Q: What is the target, and what are the starting sequences?

A: The target is the esterase YqiA from Orbaceae, possibly a single domain of it, and the design is a 66-residue minibinder.

Target: MPTLLYLHGFDSSPGAKKAELLKTWIAENRPDIELLIPQLPFYPEQVAHFLEELMFDRIGEEIGIIGASLGGFYATWLSQCFMLPAVVINPLVHPAEYLIEYLDKPYQSRQGEVVILTHQHLDDFQVLQLPRIEAPDLIWLLAQTGDEVLPYQQAVEYYALCRQTIESGGNHSFAGFENYIPEVINFLGL

Starting binder: MRKRTLRQEVLYARFRFLYYRRFVRRTDGRRRGNFDPEELRAMRERLRDYEREYRRLLAEAEAADA

Predicted complex (target, then binder):
């Protein structure tokens, strides 16, 4: 059974829109694809453990990954750990550097818990950070130069050996994502 | 992050080999025009490396269990 895993970004998520676009497109065009949109834990070691268990529970399935923003970081890690194809959309490529502004500050998660990002959690992001992409053929970067949250140039550099589609304009939510869905499904081999 | 046991390394290597093989076979059959011949050669060599690594670790784990 073909399985599409969508990994959302950091809380306050414009990724909900892309998830809805995917749900609609799949229901209308490829209802045979199982779409998984899990609620990711807040802390990176917990996310890594959750994703590892999810992959081993689904051994033998045809699996493709889409990740947006911070979910793009996790998608890249998961892709290279298990040799799975992934599409990363306006990805956050250096989360430990980006999230330092949240260090030691209370944050109310979408689940209602108060969580605090610590130095250990930033270290955990660094442990997951791949210094280079081992199998660049597995990854397709979608980015828009108008991304008001993340500098798209960091993604262009990090994914330099991967397939890239860099659109002029747009925004962090990746305006027009729905137009890419058929090609994304084809790239993922679903 | 915790260190992997030998059994866990076998499981990861198996997953990596089988899934990369699936990707390469689908790409080789459906998307020949999307990767140039040098890229396809590199992909096939990487697949052979993953198979060798999986088989090496599997043999090591079986010897340890003997």

Q: Where does the binder sit?

A: Mainly through its first helix, it covers a target surface that combines hydrophobic F56, F82, M83 and L138 with acidic E52, E62, E134 and D137. All structures and binding changes here are a model's predictions, not observations. Each candidate is compared with the template, the best design so far. Replacements are always in the binder, and the residues they touch are the target's.

Q: In the first helix, Y19 hydrogen-bonds to the G60 and E61 backbone and touches L84, while F23 rests against P85, D137 and L138. Should Y19S with F23D bind worse than the template?

A: Yes, far worse by prediction. The model cannot place this candidate reliably. Losing both rings and putting an acid near target D137 are plausible causes, but cannot be separated.

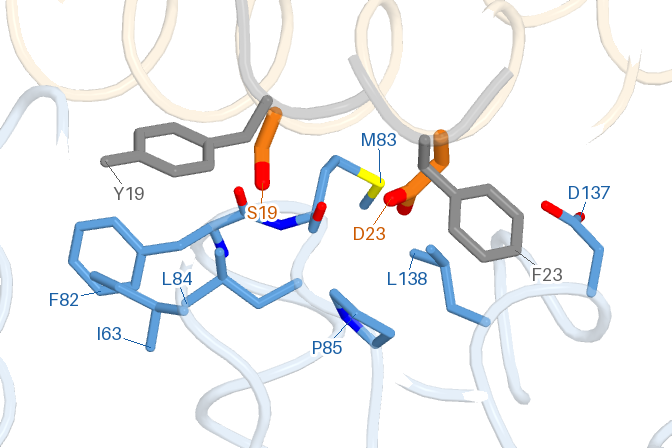
Y19S and F23D laid onto the earlier pose near L84, P85 and L138, with old side chains gray, new ones orange and target residues blue. Each close-up shows one of several predicted models, with close polar atoms joined by dashes; the text counts only contacts that most of the models share.

Q: Y12, in the same helix, hydrogen-bonds to E52 and touches F56 and F82. Would Y12V hold the target more firmly?

A: Yes, it is predicted to, and it becomes the template. Valine keeps only the F56 contact, so a compact hydrophobic group may suit this spot better than a bulky ring.

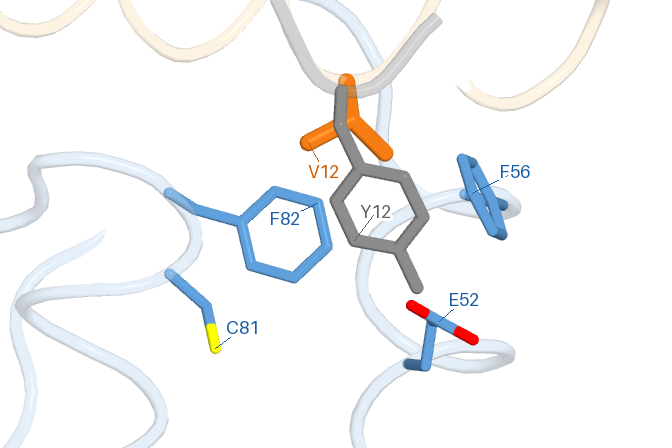
Y12V beside E52, F56 and F82.

Q: R4, in the opening loop, forms a salt bridge with E52. With R4Y, would binding suffer?

A: Yes, predicted binding suffers. Tyrosine hydrogen-bonds to E52, and binder R2 gains a salt bridge with target E45, so the contacts do not clearly explain the decline.

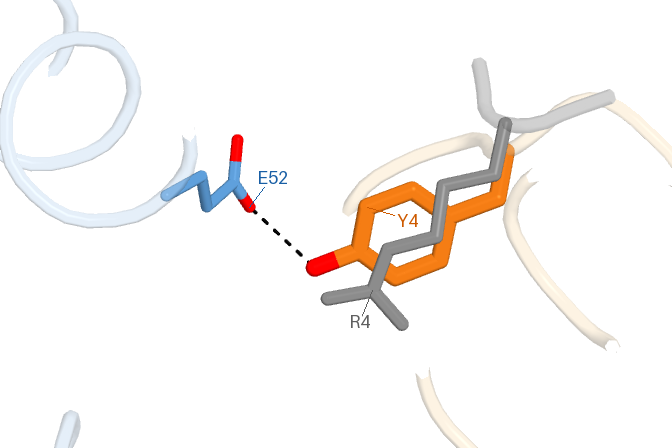
R4Y beside E52.

Q: R22, in the first helix, leans on E62. Does R22H make the binder stick better?

A: No, modelled binding worsens, although histidine hydrogen-bonds to E62. The contacts offer no clear reason.

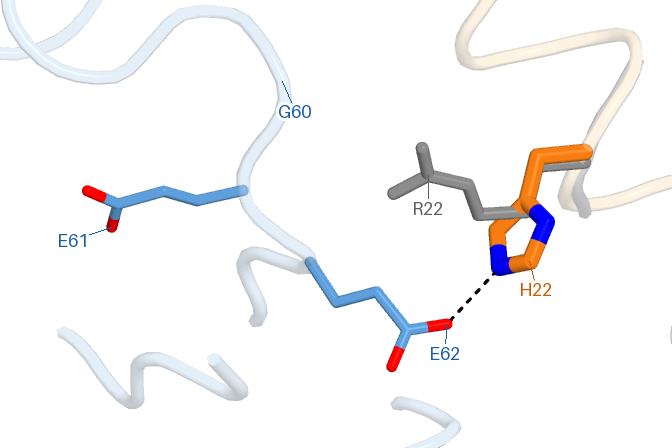
R22H near E61 and E62.

Q: Y19 now bonds to the E61 backbone and touches L84, while loop residue F35 touches D137. Is Y19R with F35R worse at binding?

A: Yes, the prediction is far worse. R19 keeps those contacts and adds M83, while R35 has no lasting partner. Placing a charge against hydrophobic residues may be costly, but either replacement could be responsible.

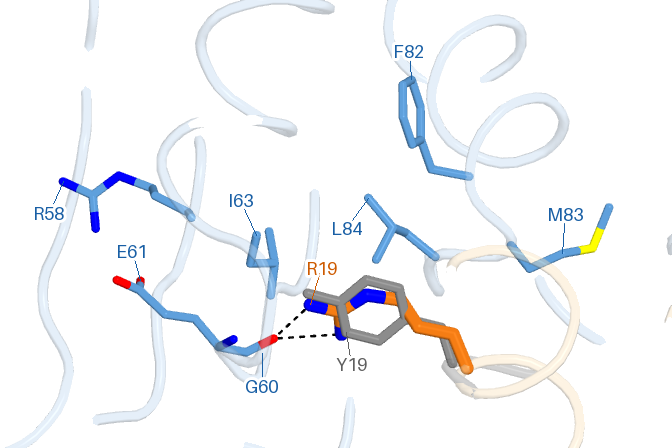
Y19R near E61, M83 and L84.

Q: In the first helix, R16 hydrogen-bonds to the Q80 and C81 backbone, lies along C81, F82 and M83, and pairs with E134. R30 grazes N186 and G189. Should R16K with R30I bind worse?

A: Yes, far worse in the model. I30 has no stable contact. K16 keeps the packing and salt bridge but loses the backbone bonds, suggesting that arginine's branched, hydrogen-bonding tip matters beyond its charge.

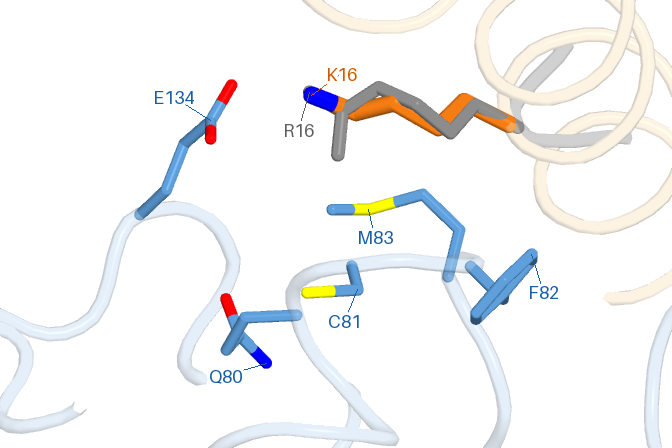
R16K near Q80, C81 and E134.

Q: Would R16V with R30Q, at those same positions, hold more firmly?

A: No, the predicted hold is far weaker, and no dependable pose emerges. Valine can supply neither arginine's hydrogen bonds nor its charge, a likely cause, though position 30 changes too.

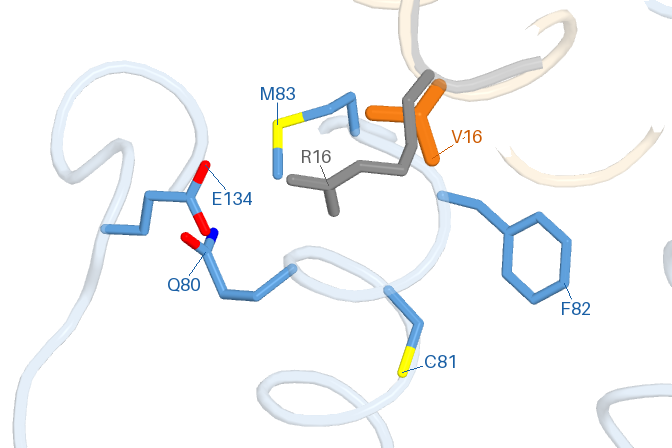
R16V laid onto the earlier pose near C81 and E134.

Q: Y19 still meets E61 and L84, and loop residue N34 brushes R163. With Y19N and N34Q, would binding suffer?

A: No, computed binding improves, and both enter the template. N19 bonds to the F82 backbone and touches M83 and L84, while Q34 bonds to R163 through its own backbone. Either could help.

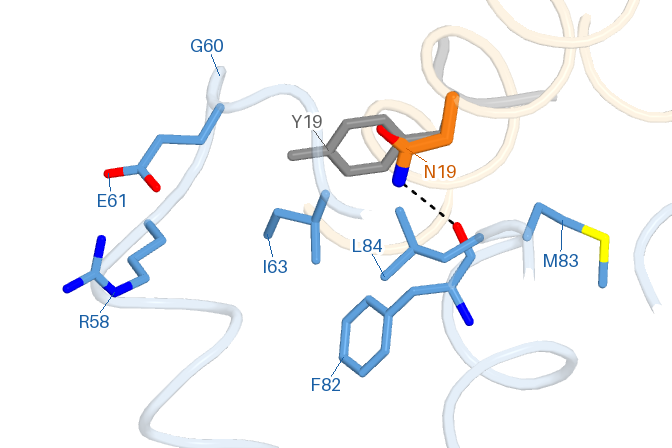
Y19N near F82, M83 and L84.

Q: Y50, in the second helix, touches M83 and hydrogen-bonds to E134. Does Y50F stick better?

A: No, predicted binding stays roughly level, so the template stands. The ring still touches both residues, suggesting that the hydroxyl adds little.

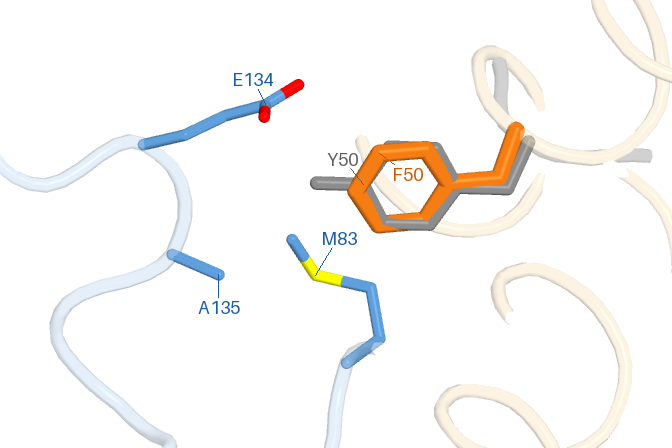
Y50F beside M83 and E134.

Q: R22 and R26 now both form salt bridges with E62, R26 also bonds to the G189 backbone, and F35 and Y50 sit as before. Is the combination R22M, R26S, F35V and Y50F worse?

A: No, it is equivalent by prediction and is not kept. M22 still touches E62, S26 only skims G189, V35 loses D137, and F50 keeps its packing. Those salt bridges appear dispensable, unless other changes compensate.

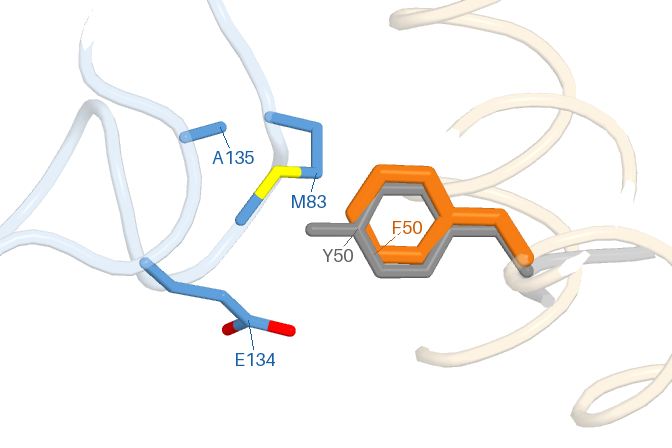
Y50F near M83, E134 and A135.

Q: R4 pairs with E52, and in the first helix F15 touches I59 and F82, while Q8 and D28 have no regular partners. Should R4L, Q8E, F15E and D28E together bind worse?

A: No, they should bind better, the model says, and all join the template. L4 and E8 settle against F56, E15 keeps I59 and bonds to the G60 backbone, and E28 stays free. Binder M1 also gains E52, C81 and F82. Fuller coverage around target F56 and F82 may help, but no single replacement can be credited.

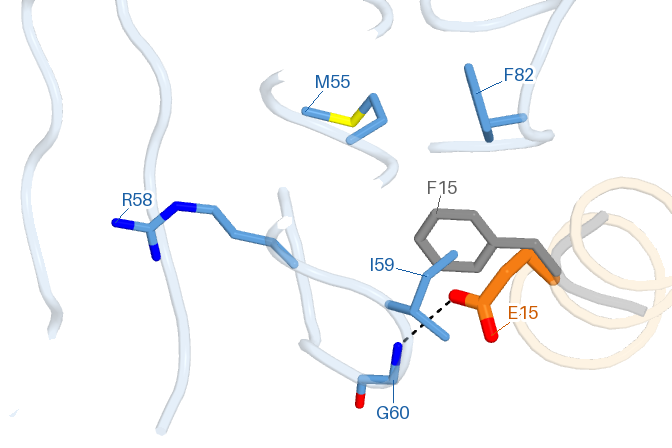
F15E near I59, G60 and F82.

Q: R2, in the opening loop, engages E52 and E53, and first-helix R14 grazes I59. R16 keeps its network, and F23 covers P85, D137, L138 and F187. Would R2Y, R14A, R16E and F23W hold more firmly?

A: No, far less firmly in the prediction. Y2 moves to A48, A14 loses contact, and W23 adds a bond to D137. E16 loses the backbone bonds and salt bridge, and probably repels target E134, though its share is not isolated.

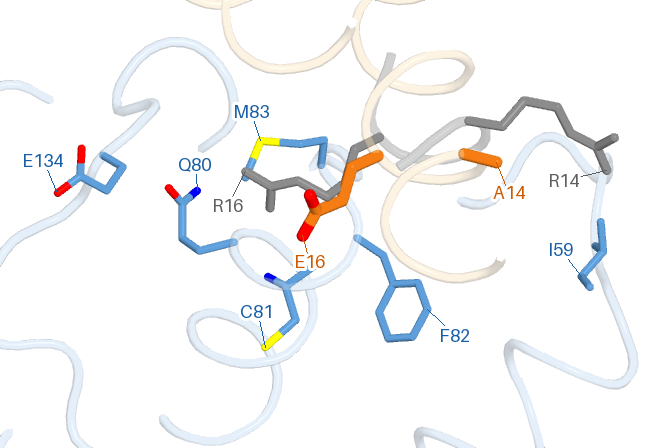
R16E and R14A near I59, C81 and E134.

Q: G29, late in the first helix, has no lasting target contact. With G29A, would binding suffer?

A: No, it is expected to hold steady. Alanine makes no contact either, and the template stays.

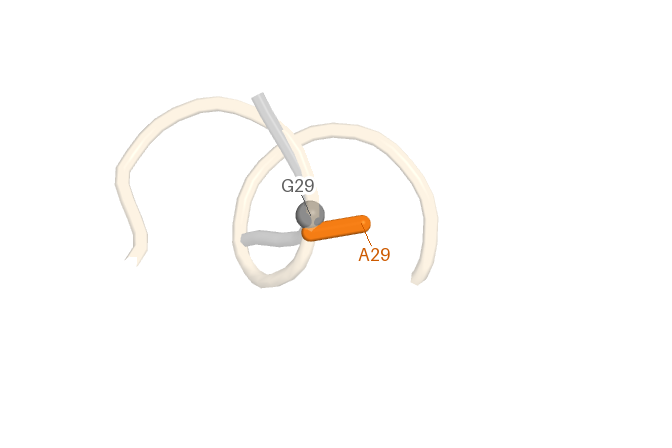
G29A, with no target residue close enough to draw.

Q: E9, early in that helix, also lacks a partner. Does E9Q stick better?

A: No, modelled binding stays about where it is, presumably because this position lies clear of the target. It is not kept.

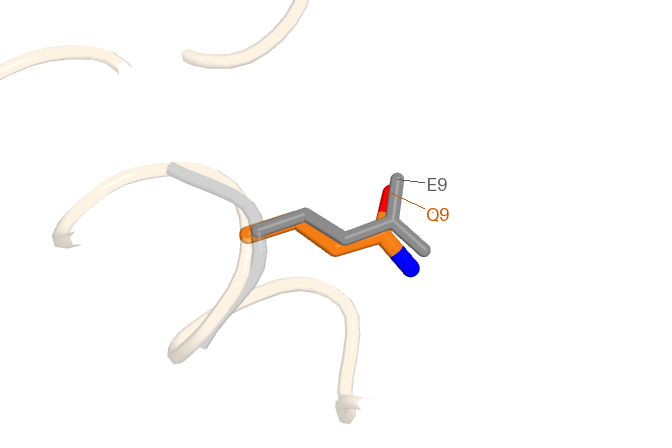
E9Q, with no target residue close enough to draw.

Q: E39, in the second helix, is likewise off the interface. Is E39T worse?

A: No, it is predicted to be equivalent and is left out. Threonine stays unengaged, and contact changes elsewhere seem to balance.

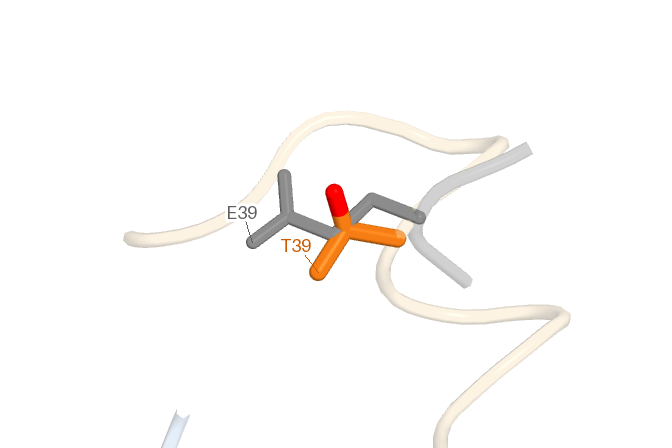
E39T, with no target residue close enough to draw.

Q: F23 covers its patch around L138, and loop residue R31 sits near the similarly charged R163. Should F23W with R31K bind worse?

A: No, about the same by prediction, so neither is adopted. W23 keeps the patch and bonds to D137, while K31 has no stable contact. There seems to be room for a larger ring.

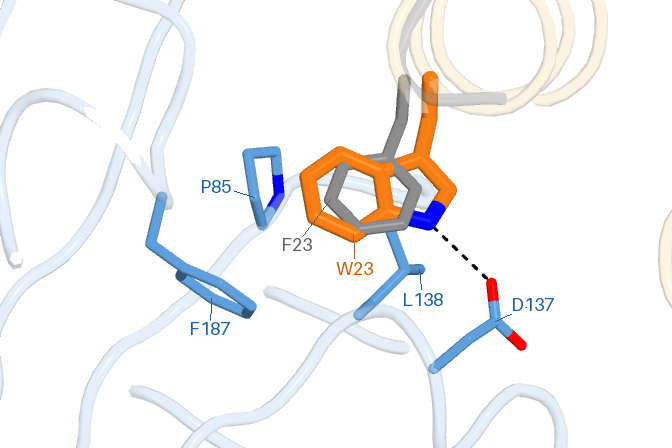
F23W against P85, D137, L138 and F187.

Q: V12 touches F56 and F82, and N19 bonds to the F82 backbone. The binder's L40 and E53, in the second helix, have no partners. Would V12Y, N19Y, L40R and E53R hold more firmly?

A: No, the computed hold is far weaker, and the pose shifts. Y12 bonds to the C81 backbone and Y19 to D137, which binder Y20 no longer bonds to. Neither arginine engages the target. The restored rings may crowd the helix out of place, though the causes are entangled.

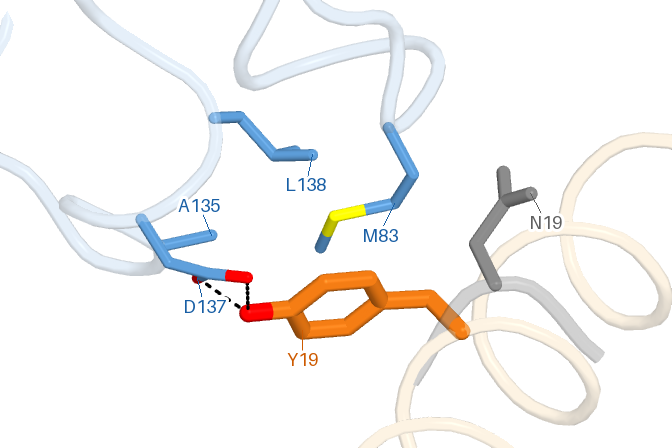
N19Y near M83, D137 and L138, with the old binder laid onto the new pose.

Q: R22 rests against E62 in the current template. With R22H here, would binding suffer?

A: No, predicted binding holds steady, and the template stays. Histidine only brushes E62. Its earlier penalty apparently depends on the rest of the binder.

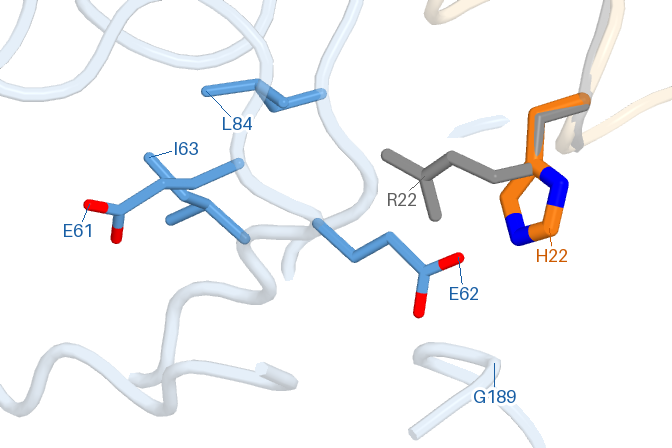
R22H near E62 and G189.

Q: Which design is best overall?

A: The one carrying R4L, Q8E, Y12V, F15E, Y19N, D28E and N34Q. It is predicted to bind far better than the start, with a confidently modelled interface.

Final binder: MRKLTLREEVLVARERFLNYRRFVRRTEGRRRGQFDPEELRAMRERLRDYEREYRRLLAEAEAADA

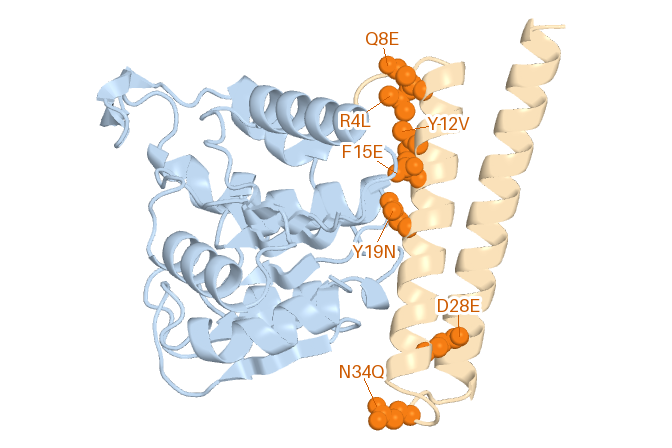
The final complex, with the target pale blue, the binder pale orange and changed side chains as orange spheres.

Q: What does this target want from a binder?

A: The predictions favor arginine at binder position 16, reaching the target's Q80 and C81 backbone and E134. Every candidate replacing it fares far worse, though each carries other changes. They also favor compact valine at 12 against target F56 and F82, and an aromatic ring at 23 over target P85 and L138. Leucine at 4, glutamate at 8 and 15, and asparagine at 19 are supported only in combinations.

Binder Y20 and R46 meet target D137 but are untested, while the ring at binder 50 seems not to need its hydroxyl. Binder positions 9, 29 and 39 tolerate the replacements tried. The predictions discourage tyrosine at binder 4 or 12, stripping the rings from 19 and 23 together, and assuming that a new hydrogen bond means a better design.